Researcher: A phenylalanine on a helix of the target, regulatory protein RecX, lies against both helices of a 64-residue minibinder.

The target sequence is: MFKTSRDSILYFANQPAGYIAVRKFLKEDVQSALDKMERQGFIKKEYENLSEICYKATRHGKAEFITLQIKRRLALGWDVSKLEAELSLLSTDRIK

The starting binder, our first reference, is: GPATEEEFEQVLELMERFLEIVAKKPTKKNRELQGEALLIMIELNEKMGGKEAIEKIRALIKAA

Co-folded model of the target and the binder:
Amino acid sequence: MFKTSRDSILYFANQPAGYIAVRKFLKEDVQSALDKMERQGFIKKEYENLSEICYKATRHGKAEFITLQIKRRLALGWDVSKLEAELSLLSTDRIK
Amino acid sequence: GPATEEEFEQVLELMERFLEIVAKKPTKKNRELQGEALLIMIELNEKMGGKEAIEKIRALIKAA
């Protein structure tokens, strides 16, 4: 399910409000994960101020989260057909 | 034990409701509550069962 900070960051960053990193509560390991995911192109800073940083998922971040959830739901024997449809829509819209 | 599929879907549904409230009312308190929501999602099926997660998210919605 949501086993790592990365998983949760992906989930929150895909929500309309985005992932809100409140500086007062931001731990080094979470900040490192955010930096890495930004470098990988999965999230992008929407705004930043003295109190907080807002991250939102990129298209690649959305696809990555859906792929992760498919893998984890399959491991539990759960249905993934809705998620596979969502992933397919992202691929169709992009390119071919 | 671990969350059932129904419990997991309810967790996601409640979390979406909470995050909509935070988006509409981005107070300092609500942003701190969002940090607590992150911990719930990390701990689900590790240290926390589905029923416990549901109750904690309901409490976040009420506090927001």
């Amino acid at each position: 399910m949501f086993k790592t900070s990365r998983d949760s960051i992906l989930y929150f960053a895909n929500q309309p409000a985005g992932y809100i990193a409140v500086r007062k509560f931001l731990k080094e390991d979470v900040q490192s994960a955010l930096d890495k995911m930004e470098r990988q192109g999965f999230i992008k800073k929407e705004y930043e101020n003295l109190s907080e940083i807002c991250y939102k998922a990129t298209r690649h971040g959305k696809a990555e989260f859906i792929t992760l959830q498919i893998k984890r739901r399959l491991a539990l024997g759960w249905d993934v057909s809705k998620l596979e449809a969502e992933l397919s829509l992202l691929s169709t819209d992009r390119i071919k | 034990g671990p969350a059932t599929e129904e419990e997991f879907e309810q967790v996601l549904e409640l979390m979406e409701r909470f995050l909509e409230i935070v988006a509409k009312k981005p107070t300092k308190k609500n942003r701190e509550l969002q940090g607590e929501a992150l911990l719930i999602m990390i701990e689900l099926n590790e240290k926390m069962g589905g029923k416990e997660a549901i109750e904690k998210i309901r409490a976040l919605i009420k506090a927001a």

Modeller: That is the target's Phe12, met by Met15 and Leu19 on binder helix 1 and by Ala37, Leu38 and Met41 on helix 2. Every structure and outcome here is computed, not measured.

Researcher: What's the likely effect of mutating the binder's phenylalanine 8 to valine, glutamate 9 to aspartate and leucine 19 to tyrosine?

Modeller: Likely a large loss in binding, with no reliable pose. In the reference, Phe8 rests against the target's Met1, Phe2, Arg73 and Trp78, and Glu9 pairs with that arginine. Shorter side chains may fall short, but the mutations can't be separated.

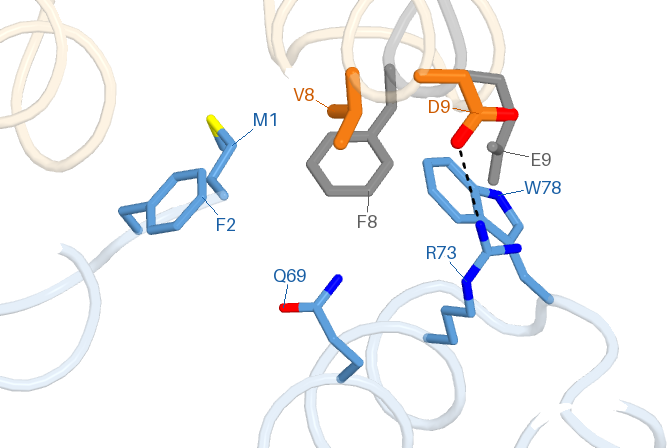
Phenylalanine 8 to valine and glutamate 9 to aspartate near target Phe2, Arg73 and Trp78, with old side chains gray, new ones orange and target residues blue. Only one of the repeated predictions is pictured each time, with dashes for its possible hydrogen bonds; the text follows the consensus of the predictions, so the two can differ.

Researcher: Is binding worse or better with isoleucine 42 to leucine?

Modeller: Far worse, the prediction says. Ile42, on helix 2, only grazes the target's Phe2, Thr4, Ser5 and Ser8, which doesn't explain why this candidate has no dependable placement.

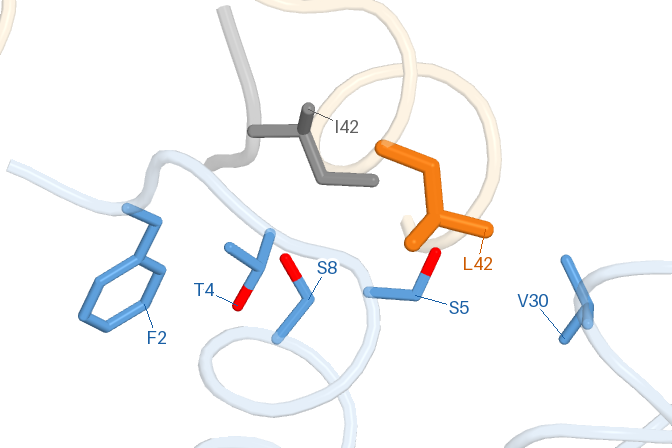
Isoleucine 42 to leucine beside target Thr4, Ser5 and Ser8.

Researcher: Estimate whether alanine 23 to methionine improves, impairs or maintains binding.

Modeller: Likely maintains it, so the reference stays. This helix 1 position trades the target's Ala17 for Pro16 as the binder shifts. New contacts with target Lys3, Tyr11 and Tyr19 may offset losses at Trp78 and Arg73.

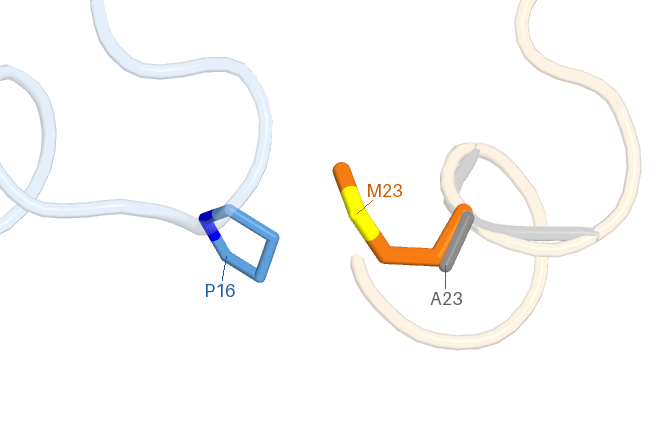
Alanine 23 to methionine by target Pro16, with the old binder overlaid on the new pose.

Researcher: What's the binding outcome of leucine 12 and leucine 19 both to phenylalanine?

Modeller: A predicted reduction, with an uncertain pose. On helix 1, Leu12 meets the target's Phe2 and Tyr11, and Leu19 meets the target's Phe12 and Gln15. Rigid rings may fit poorly at either spot.

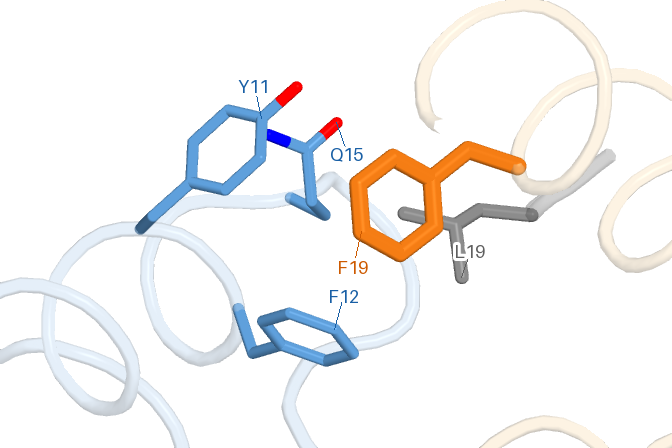
Leucine 19 to phenylalanine near target Tyr11, Phe12 and Gln15.

Researcher: Does binding survive glutamate 16 to methionine and leucine 38 to methionine intact?

Modeller: No, it is predicted to weaken sharply, and no clear pose emerges. Glu16 only brushes the target, whereas Leu38 sits against target Ser8, Phe12 and Tyr19, making its replacement the likelier cause.

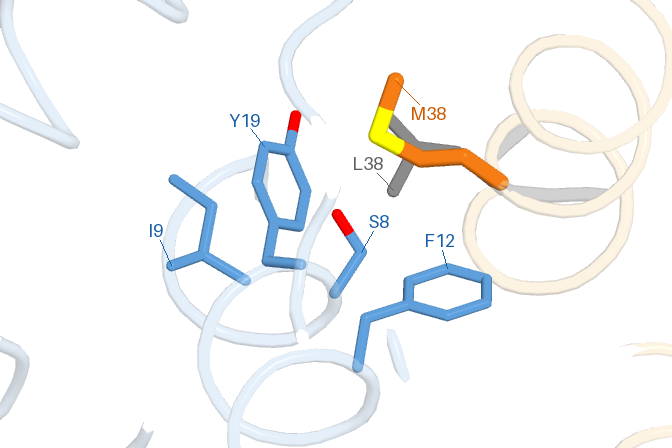
Leucine 38 to methionine beside target Ser8, Phe12 and Tyr19.

Researcher: Do alanine 3 to proline, glutamate 16 to glutamine and leucine 19 to valine favour binding or disfavour it?

Modeller: They disfavour it in the prediction, leaving the placement unsure. Ala3, in a loop, and Glu16 hardly reach the target. Valine is shorter than leucine and less suited to helices, so packing against target Phe12 may suffer.

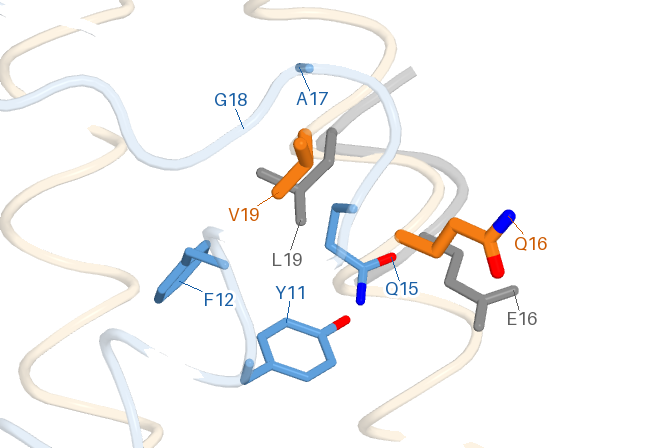
Leucine 19 to valine and glutamate 16 to glutamine near target Tyr11, Phe12 and Gln15.

Researcher: What's the likely effect of phenylalanine 8 to lysine, glutamine 34 to alanine and leucine 38 to glutamine?

Modeller: Likely a gain, and this candidate becomes the reference. Position 34 gives up a hydrogen bond to the target's Gly18 backbone, while Gln38 makes one to the target's Ile20 backbone and still touches Phe12 and Tyr19. Lys8 retains only target Phe2. The binder shifts, and its Glu5 and Glu9 form salt bridges with target Arg72. No single mutation can take the credit.

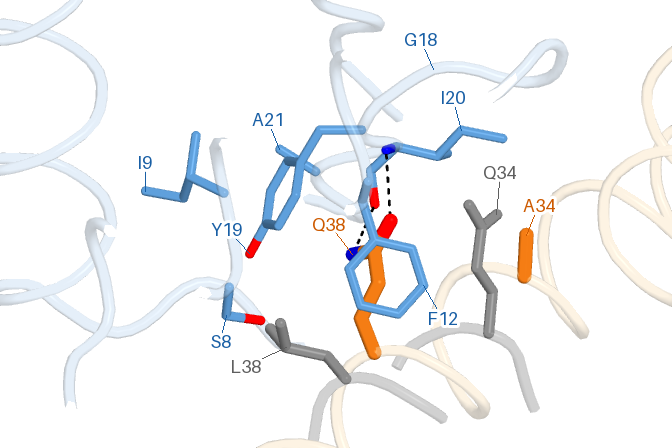
Leucine 38 to glutamine and glutamine 34 to alanine near target Phe12, Gly18 and Ile20.

Researcher: Is binding worse or better with methionine 15 to phenylalanine and glutamine 38 to alanine?

Modeller: Far worse, as modelled, without a trustworthy pose. Alanine's side chain cannot hydrogen-bond to target Ile20, and a ring at 15 may crowd target Tyr11 and Phe12.

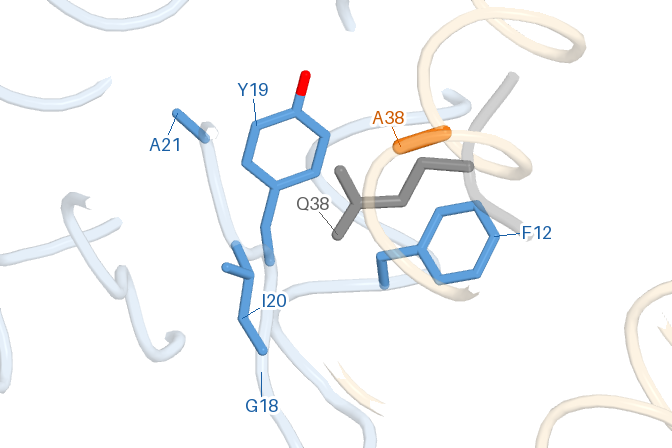
Glutamine 38 to alanine by target Phe12, Tyr19 and Ile20.

Researcher: Would lysine 8 to serine with methionine 15 to leucine improve, impair or maintain binding?

Modeller: Likely impair it. Leu15 still meets the target's Tyr11 and Phe12, but binder positions 8 and 45 let go of target Phe2, and Glu9 loses its bridge to target Arg73. That end of the interface may loosen.

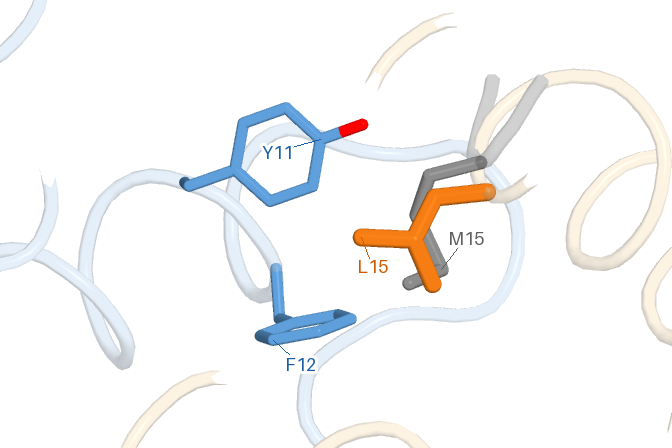
Methionine 15 to leucine beside target Tyr11 and Phe12.

Researcher: What's the outcome of methionine 15 to valine and leucine 44 to alanine?

Modeller: A reduction in predicted binding. Val15 keeps target Phe12 but loses Tyr11, and position 44, on helix 2, loses target Phe2. The binder shifts and finds other contacts, apparently not enough to offset the smaller side chains.

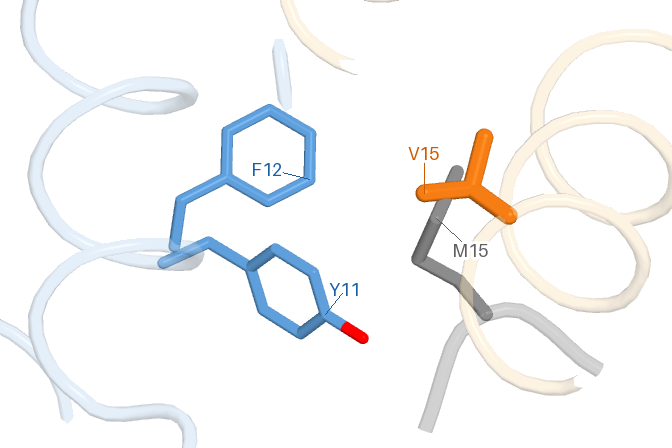
Methionine 15 to valine beside target Tyr11 and Phe12.

Researcher: Does binding survive alanine 23 to tryptophan and glutamine 38 to phenylalanine intact?

Modeller: No, it weakens greatly in the prediction. Trp23 covers the target's Pro16 and Ala17, and Phe38 swaps a hydrogen bond for wider packing. The binder moves, breaking Glu5's bridge to target Arg72 and Leu12's backbone hydrogen bond to target Tyr11. Either ring could be responsible.

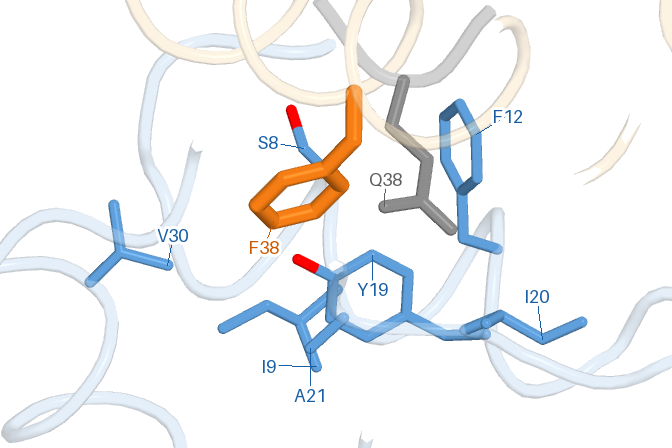
Glutamine 38 to phenylalanine among target Ile9, Phe12, Tyr19 and Val30.

Researcher: Does glutamate 36 to lysine favour binding or disfavour it?

Modeller: It is predicted to favour it, and joins the reference. Glu36, on helix 2, has no lasting contact, whereas lysine lies against target Phe25, a ring that may suit its long chain and positive charge. The binder's Glu32 also gains a salt bridge with target Lys24.

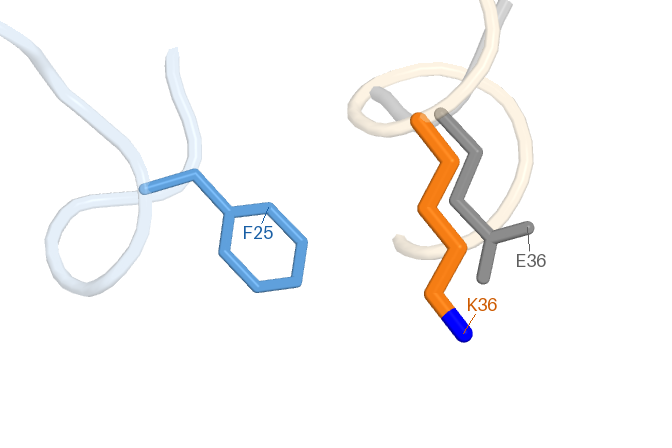
Glutamate 36 to lysine by target Phe25.

Researcher: What's the likely effect of lysine 8 back to phenylalanine?

Modeller: Likely a loss. The ring touches target Phe2 as well as Met1, but the binder's Met15 and Met41 both leave target Tyr11. Packing at the edge may come at the centre's expense.

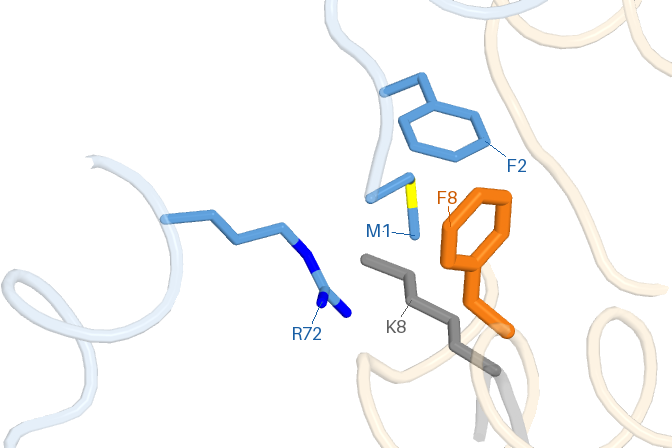
Lysine 8 to phenylalanine near target Met1, Phe2 and Arg72.

Researcher: Is binding worse or better with lysine 8 to leucine and glutamate 32 to histidine?

Modeller: Predicted to be worse. Leu8 finds no stable partner, and His32, on helix 2, keeps target Phe25 but lacks the negative charge to pair with target Lys24. The binder's Met15 and Met41 again leave target Tyr11, which may contribute.

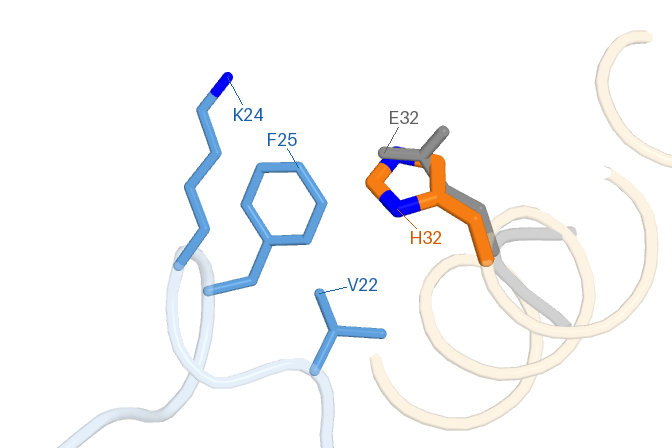
Glutamate 32 to histidine beside target Lys24 and Phe25.

Researcher: Estimate whether glutamate 16 to histidine with isoleucine 42 to tryptophan improves, impairs or maintains binding.

Modeller: Likely maintains it, and neither is kept. His16 hydrogen-bonds to target Gln15 and Trp42 leans on target Thr4 and Ser5, while Glu32 slips off target Phe25. The added contacts bring no evident benefit.

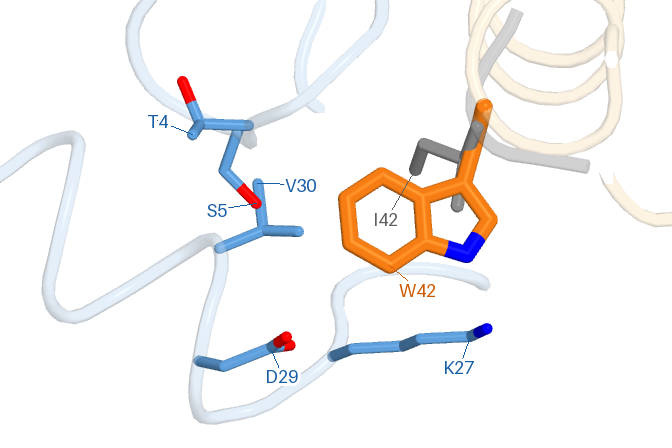
Isoleucine 42 to tryptophan near target Thr4, Ser5 and Val30.

Researcher: What's the outcome of glutamate 16 to histidine, arginine 31 to tryptophan and lysine 36 to phenylalanine?

Modeller: A large reduction in expected binding, with no settled pose. Arg31, on helix 2, rests on target Ile20 and forms a salt bridge with target Glu52, which tryptophan cannot do. His16 is tolerated in the previous candidate, so suspicion falls on 31 or 36.

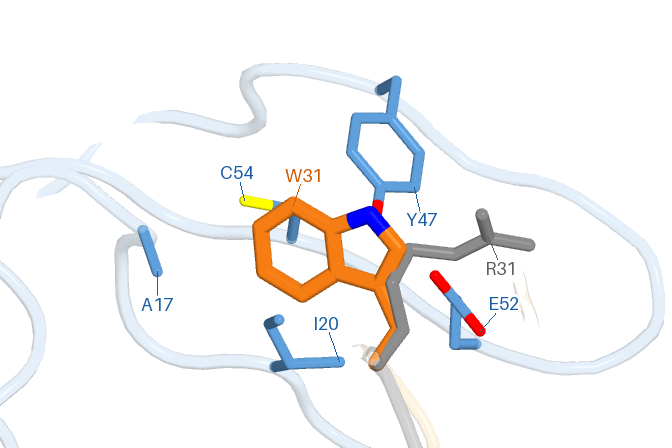
Arginine 31 to tryptophan near target Ile20, Tyr47 and Glu52, with the candidate overlaid on the earlier pose.

Researcher: Do glutamate 5 to aspartate and glutamine 38 to phenylalanine favour binding or disfavour it?

Modeller: They strongly favour it in the prediction, and both enter the reference. Asp5, on helix 1, exchanges the bridge to target Arg72 for contact with target Leu76. Phe38 gives up glutamine's hydrogen bond and nestles among the target's Ser8, Ile9, Phe12, Tyr19 and Val30, a largely hydrophobic patch that plausibly suits a ring. Its earlier poor showing may therefore reflect the binder's Trp23, though positions 5 and 36 also differ.

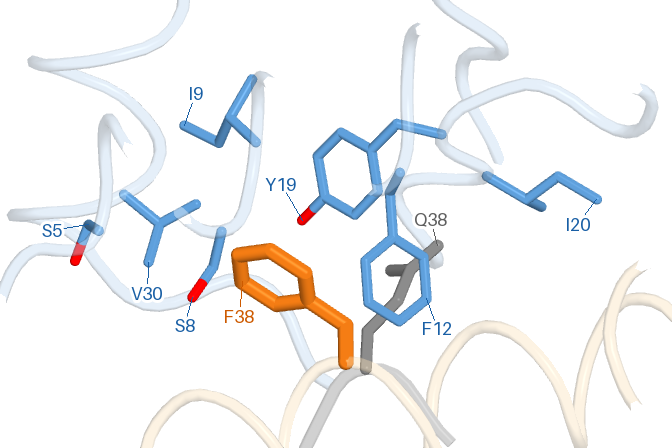
Glutamine 38 to phenylalanine among target Ser8, Ile9, Phe12, Tyr19 and Val30.

Researcher: Does binding survive methionine 15 to arginine intact?

Modeller: No, predicted binding falls steeply, and the binder can't be placed reliably. Arginine probably forces a charge into the nonpolar contact with target Tyr11 and Phe12.

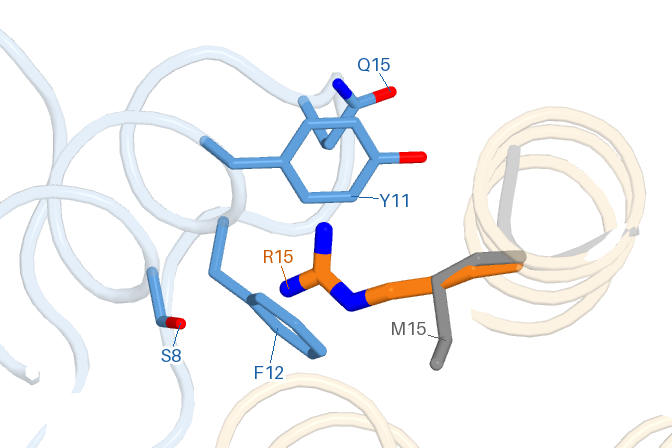
Methionine 15 to arginine near target Tyr11 and Phe12, with the candidate overlaid on the earlier pose.

Researcher: Which design comes out best overall?

Modeller: The one carrying Asp5, Lys8, Ala34, Lys36 and Phe38. It is predicted to bind far better than the start, with a confidently modelled interface.

Its sequence is: GPATDEEKEQVLELMERFLEIVAKKPTKKNRELAGKAFLIMIELNEKMGGKEAIEKIRALIKAA

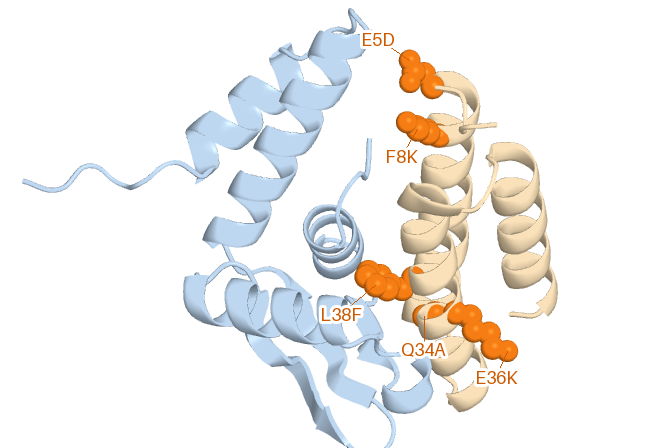
The final complex, with the target pale blue, the binder pale orange and side chains that differ from the start as orange spheres.

Researcher: So what does this target want from a binder?

Modeller: The predictions favour a hydrophobic centre around the target's Phe2, Tyr11 and Phe12, supplied by the binder's Leu12, Met15, Leu19 and Met41, with Phe38 alongside a small residue at 23. Around it they favour charged binder residues: Glu9 for target Arg72, Arg31 for target Glu52, Glu32 for target Lys24, and Lys36 against target Phe25.

They disfavour arginine at binder position 15, phenylalanine replacing lysine at 8, and leucine at 42, although tryptophan there is tolerated alongside His16. Every candidate replacing Met15 or Leu19 also fares worse, mostly with other mutations present, so both are best kept.